# Nanobody substitutions against a DUF2524 domain-containing protein

Target, a DUF2524 domain-containing protein: MATRQSIDEFIQKSTETLEFANEQFDLSSRQEHYNEEEFSKAQLMLENTVNELEKLKDVANDQQRERLDRARVQIQSLQNQMILGISYDNE

Starting nanobody, numbered sequentially along its chain: QVQLQESGGGLVQAGGSLRLSCTTSGRTSSYDALSWFRQAPGEEREFVGAINEGLDYTDYADSVKGRFTISRDNAKNTFYLQMNSLKTEDTAVYYCAAGNVLDIRDPEQYKYWGQGTQVTVSS

Computed backbone of the complex, before any changes:
């Protein structure tokens, strides 16, 4: 059962994951010496966060679900950028 | 560190238009979202609109949808709020904000804030 506190805690913890992933994306965009293993780890952490988010939506009220939906958009946007940035740079 | 500076506020008649600017400085990896909030005297800070840095998504408060438009000029590190069809209820101090944000509408998610610019809409 999702509570207001548990949703707030998920958002707070997931923001740390988002910050790590943004850092890995910035490194990949600027130089050839970025760490591919850390970049792949960031992608996996984002995917795991989306999976946890979807489970929380099953027990969320309407307001909590709206917050989770906005969070999903932010995570998916970064996931897309990480994919497109790599593909664009290789061309 | 990211620094934000708003400009473009002023007095305008209802029905008029105004464009606010937010100049950003600092590392782009320090934020993935840019947002406008506003606050009228005695009220809580209200979400106006936001853009994701990837340009995949914009979001607007229902009260401004269709009237306000967010845009960017990456060459100038500037983020704009074009306000059309202004109403007296749009009177407020407008703030730009930046952060790595999961809940784009939640002001507590934003780490960096400007000082604010006053917009006054007269009837």
């Amino acid at each position: 059962m999702a509570t207001r506190q548990s949703i707030d805690e998920f958002i707070q913890k997931s923001t740390e994951t988002l910050e790590f992933a943004n850092e890995q994306f910035d490194l990949s965009s600027r130089q050839e010496h970025y760490n591919e293993e850390e970049f792949s780890k960031a992608q996996l952490m984002l995917e795991n966060t989306v999976n946890e988010l979807e489970k929380l939506k099953d027990v969320a009220n309407d307001q909590q679900r709206e917050r989770l939906d906005r969070a999903r958009v932010q995570i998916q946007s970064l996931q897309n950028q990480m994919i497109l940035g790599i593909s664009y740079d290789n061309e | 560190q990211v620094q934000l500076q708003e400009s473009g506020g002023g007095l305008v008649q209802a029905g008029g238009s105004l464009r606010l600017s937010c100049t950003t400085s600092g590392r782009t990896s320090s934020y993935d979202a840019l947002s406008w909030f506003r606050q009228a005297p005695g009220e809580e800070r209200e979400f106006v609109g936001a853009i994701n840095e990837g340009l995949d998504y914009t979001d607007y408060a229902d009260s401004v949808k269709g009237r306000f438009t967010i845009s960017r000029d990456n060459a100038k590190n500037t983020f704009y709020l074009q306000m059309n069809s202004l109403k007296t209820e749009d009177t407020a101090v407008y703030y730009c904000a930046a952060g790595n944000v999961l809940d784009i509408r939640d002001p507590e998610q934003y780490k960096y804030w400007g000082q604010g610019t006053q917009v006054t809409v007269s009837s």

All structures and binding changes described here are computational predictions, not experimental observations.

## D56Y

The CDR2 substitution D56Y underperforms the starting design in silico. D56 has no stable contact with the target, yet the tyrosine variant cannot be placed reliably, so the contacts do not explain the loss. The starting nanobody remains the working design.

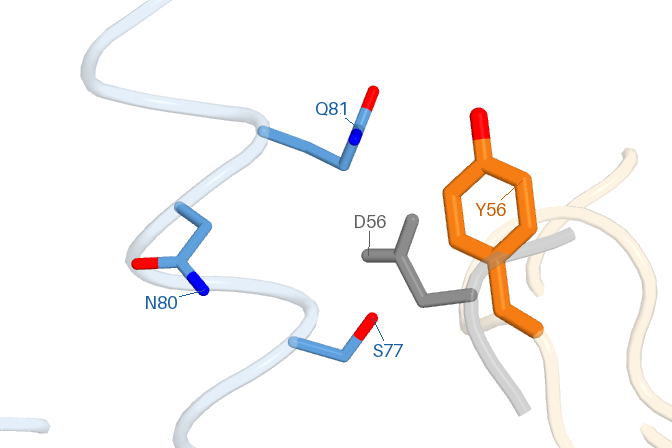
D56Y near target S77, N80 and Q81, with the old side chain in gray, the new one in orange and target residues in blue. Each close-up shows one of several predicted models, with close polar atoms joined by dashes; the discussion ignores those that don't recur across predictions.

## S29K and D103W

Together, S29K and D103W bring a large predicted loss. S29 in CDR1 only grazes target N22 and D26, whereas D103 in CDR3 forms salt bridges with target R67 and R70. Tryptophan cannot pair with those charges, which may explain why no clear binding mode remains, although the lysine could contribute. Neither is kept.

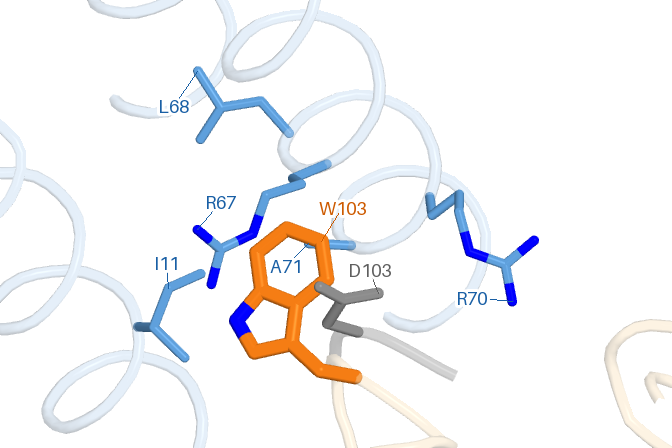
D103W beside target I11, R67 and R70.

## N52H

Predicted binding is much weaker with N52H, so N52 stays. This CDR2 asparagine hydrogen-bonds to S77 on a target helix. With histidine the complex is poorly defined, perhaps because the larger ring cannot reproduce the amide's bonding geometry.

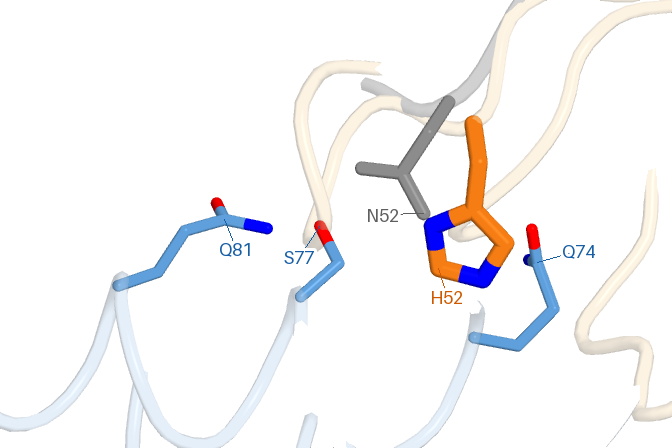
N52H, overlaid on the working design's pose, with target Q74, S77 and Q81.

## R105S and D106A

The modelled interface deteriorates sharply with R105S and D106A, and both are dropped. In CDR3, R105 lies against target R70 despite their shared positive charge, while D106 has no lasting contact. The variant has no dependable placement, suggesting that the arginine's packing outweighs the repulsion, or that D106 supports the loop.

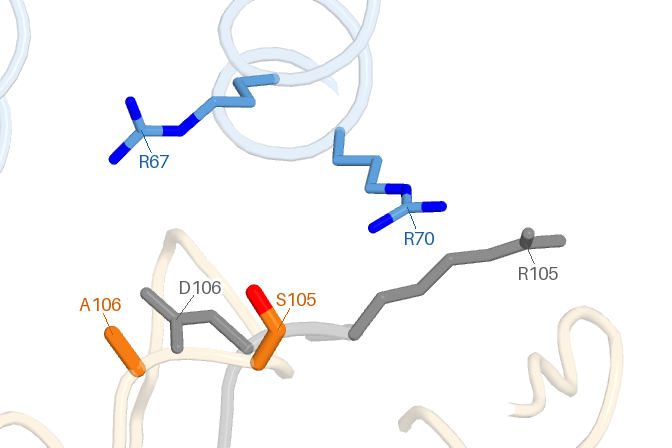
R105S and D106A near target R67 and R70.

## L102S and D106H

Combining L102S with D106H is expected to reduce affinity greatly. L102 nestles among target S14, T15, L18, A71 and I75, and its backbone hydrogen-bonds to that of A71. Small, polar serine probably cannot fill this space between helices, though the effect of histidine at the noncontacting position 106 is not separated. No convincing complex forms, and the pair is discarded.

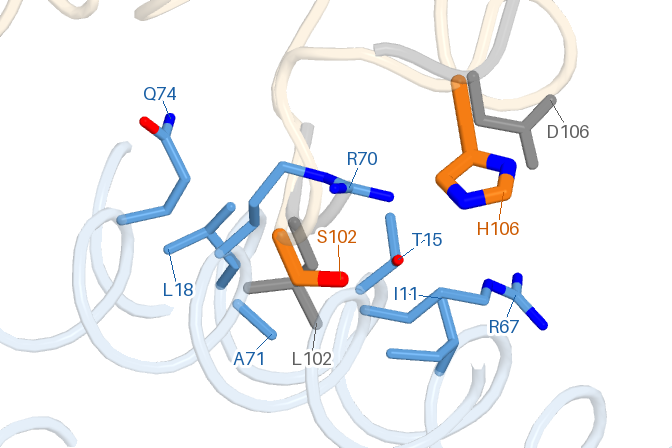
L102S and D106H, overlaid on the working design's pose, with target T15, L18, R70 and A71.

## G54Q and D103Y

The variant with G54Q and D103Y underperforms badly in silico and is set aside. Its orientation on the target is uncertain. Tyrosine removes the charge that pairs with target R67 and R70, while glutamine adds bulk where G54 skims target Q81; either could be responsible.

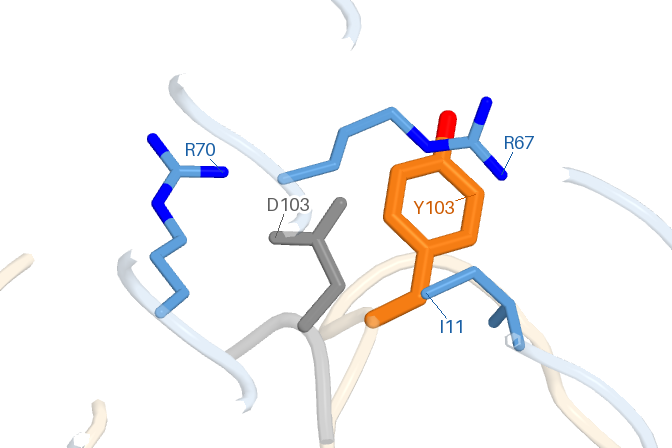
D103Y with target I11, R67 and R70.

## V101L

V101L gives a predicted gain and enters the working design. The V101 backbone hydrogen-bonds to target Q74, whereas L101 only brushes target T15 and Q74.

The benefit seems to come from a repositioning of the nanobody. In CDR2, the G54 and L55 backbones now bond to target Q81 and S77, respectively, and Y57 meets target Q74. Binder R27 also escapes the like charge of target R30. In exchange, N100 loses its hydrogen bond to target N22, and D103 its salt bridge to target R70.

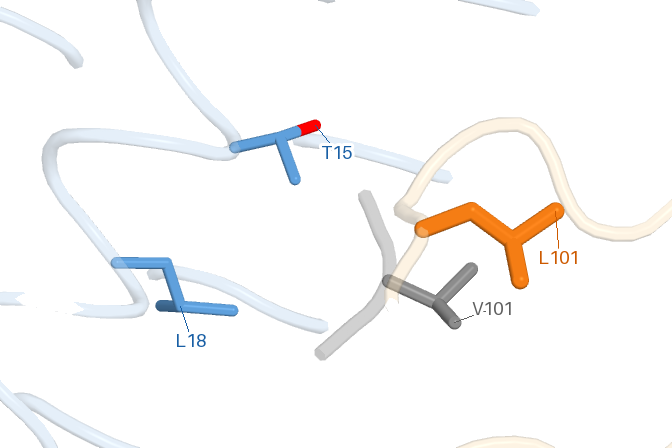
V101L beside target T15 and L18.

## D32N

D32N leaves predicted binding essentially unchanged and is not adopted. In the working design, D32 in CDR1 has no regular partner, while N32 hydrogen-bonds to target Q74. As the nanobody shifts, R27 pairs with target D26 and T28 bonds to target D89. However, R27 again approaches target R30, and the CDR2 backbone bonds to target S77 and Q81 disappear, so the changes appear to cancel.

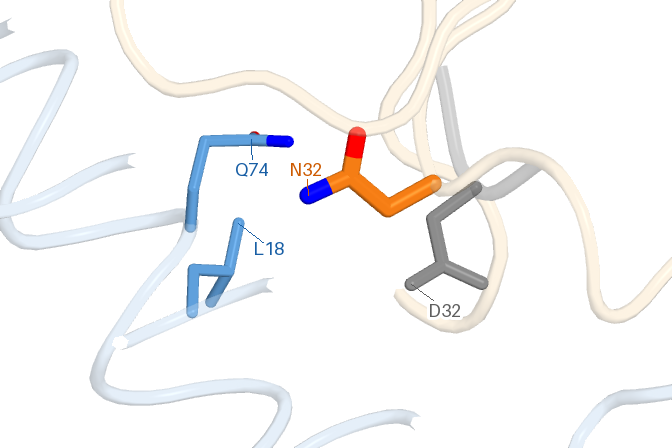
D32N near target L18 and Q74, with the previous binder overlaid on the new pose.

## D56R and R105Y

A large predicted loss follows D56R and R105Y, and neither is retained. In the working design, D56 rests against target Y88 and R105 against target R70. The variant reverses the first charge and replaces the flexible arginine with an aromatic ring. It has no trustworthy pose to show which matters more.

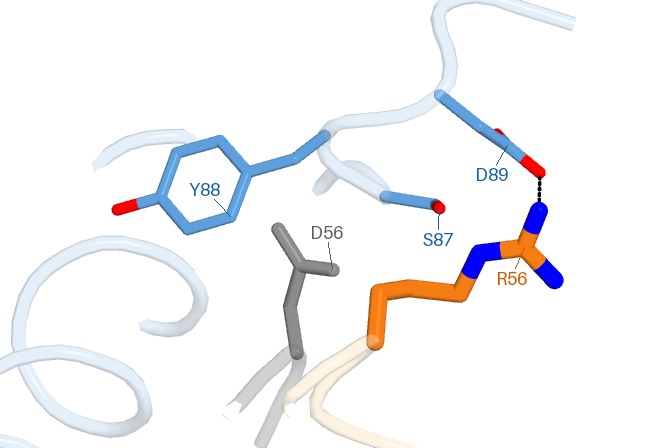
D56R near target S87, Y88 and D89.

## L55N and D103V

With L55N and D103V, predicted binding is far weaker, so the working design stands. L55 contacts target Q74 and L78 and bonds through its backbone to S77; D103 touches target I11 and pairs with R67. Losing a hydrophobic side chain at one site and a charge at the other plausibly explains why the complex becomes ill defined.

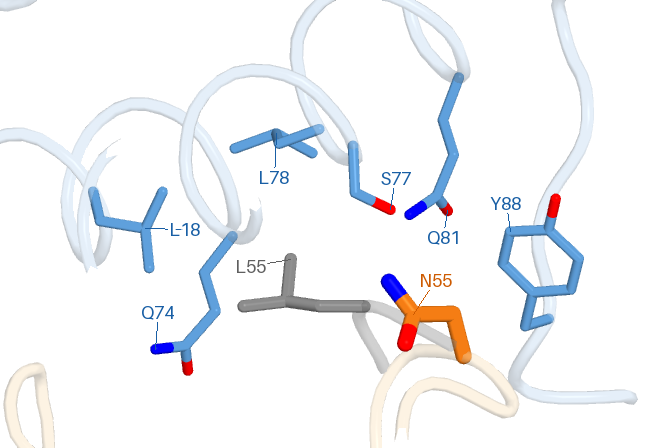
L55N, overlaid on the working design's pose, with target Q74, S77 and L78.

## R105G

On its own, R105G is expected to reduce affinity severely, and it is rejected. Glycine removes the side chain lying along target R70, and no clear binding mode remains. Relieving the repulsion apparently cannot compensate for lost packing or a more flexible CDR3.

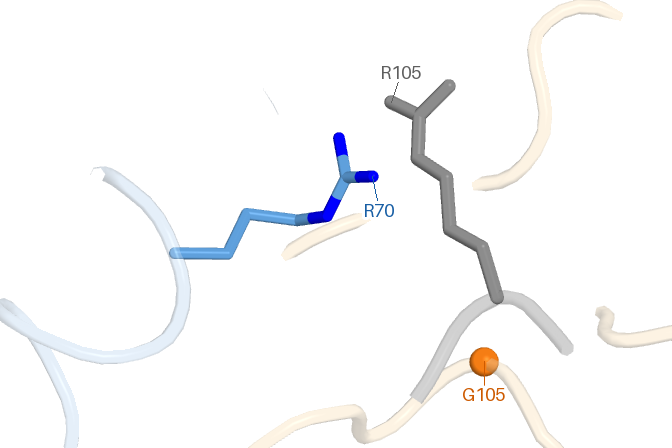
R105G beside target R70.

## A33V and E53T

The modelled interface improves with A33V and E53T, and both are carried forward. A33 has no consistent contact, but V33 lightly touches target Q74. E53 grazes target Y88, while T53 has no steady partner.

The effect is probably indirect, since the nanobody moves. D32 and N52 gain hydrogen bonds to target Q81 and S77, replacing those from the G54 and L55 backbones, and L55 slides from target Q74 to V73. Neither substitution can be credited alone.

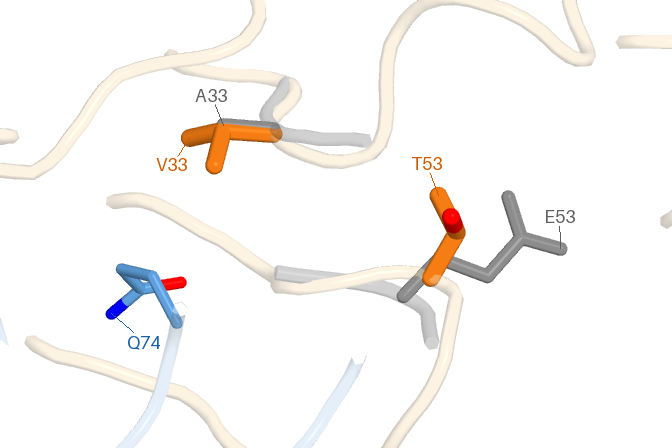
A33V and E53T with target Q74, the previous binder overlaid on the new pose.

## D32N and L101V

Pairing D32N with the reversion L101V outperforms the working design in silico, and both are adopted. Position 32 trades its hydrogen bond to target Q81 for glancing contacts with L18, N22 and Q74. Either side chain at 101 only skims target L18 and Q74.

The likely benefit lies at binder S29, which now hydrogen-bonds to target N22 and E23 and rests on D26, although L55 and N100 lose some packing. Earlier, D32N alone is neutral and leucine is preferred at 101, so these effects appear to depend on the surrounding sequence.

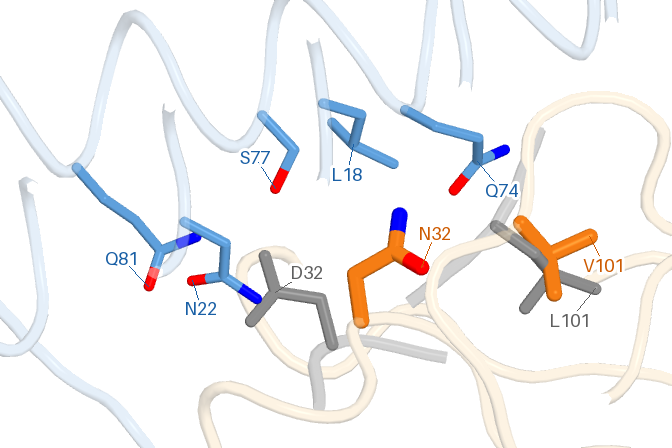
D32N and L101V near target L18, N22, Q74 and Q81.

## T28V and N32D

T28V with N32D produces a predicted loss, so T28 and N32 remain. Valine loosens the contact that T28 makes with target D89. D32 gains a hydrogen bond to target N22, but S29 loses its bonds to target N22 and E23, and N100 packing moves from target E19 to N22. The S29 bonds may be worth more than their replacement.

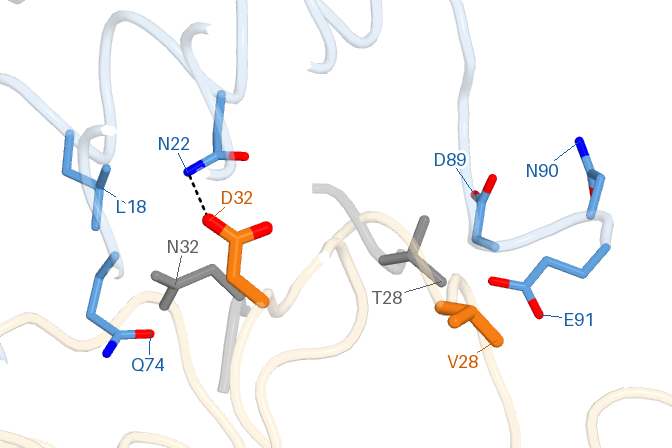
T28V and N32D with target N22, Q74 and D89.

## G54I and D103Q

G54I and D103Q are expected to reduce affinity substantially and are not kept. The variant cannot be positioned with confidence. Isoleucine may crowd the spot where G54 just reaches target S77, Q81 and Y88, and neutral glutamine cannot preserve the D103 salt bridge with target R67.

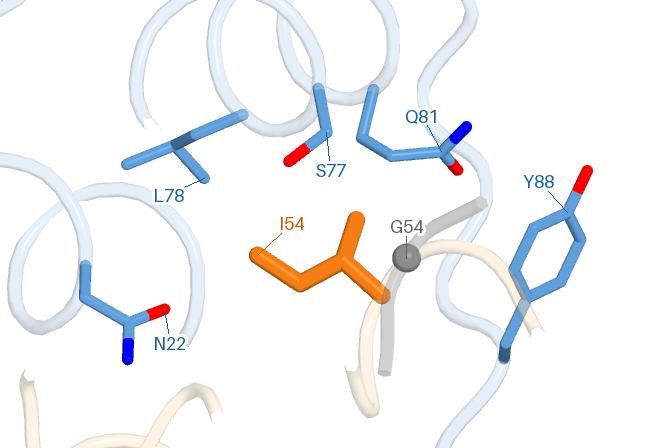
G54I near target S77, Q81 and Y88.

## T28L and D59E

The modelled interface deteriorates greatly with T28L and D59E, leaving the working design unchanged. Leucine makes only marginal contact with target D89, where threonine sits closely. D59 forms a salt bridge with target R70 that glutamate loses despite its identical charge, suggesting that length matters. S29 also detaches from target N22, E23 and D26. New bonds from binder S30, N32 and D103 to target N22, Q74 and R70, respectively, do not compensate.

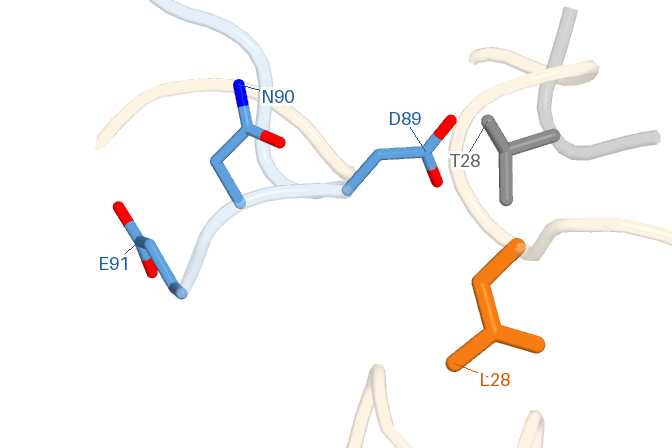
T28L beside target D89, N90 and E91.

## The best design: D32N, A33V and E53T

The best design carries D32N, A33V and E53T. Its interface is confidently modelled, and its predicted binding is far stronger than that of the starting nanobody.

Final sequence: QVQLQESGGGLVQAGGSLRLSCTTSGRTSSYNVLSWFRQAPGEEREFVGAINTGLDYTDYADSVKGRFTISRDNAKNTFYLQMNSLKTEDTAVYYCAAGNVLDIRDPEQYKYWGQGTQVTVSS

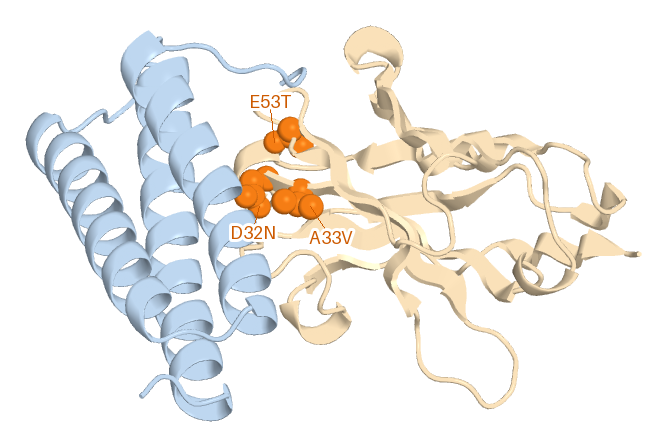
The final complex, with the target in pale blue, the binder in pale orange and side chains that differ from the start as orange spheres.

## What the predictions favor

In CDR3, the predictions favor hydrophobic L102 between the target helices, acidic D103 opposite target R67, and the long R105 side chain along target R70. I104 adds packing against target R70 and Q74, and the N100 amide bonds to target N22.

In CDR2, they favor compact, polar N52 at target Q74 and S77, with L55 and Y57 covering target S77 and V73, and short, acidic D59 paired with target R70. In CDR1, R27 pairs with target D26, while small, polar T28 and S29 engage target D89 and the N22–D26 stretch. N32, V33 and T53 seem to help in combination, by positioning the loops.

The clearest substitutions to avoid are N52H, D56Y and R105G, each a predicted loss on its own. Every variant replacing T28, G54, L55, D59, L102 or D103 also underperforms in silico, though always alongside another substitution.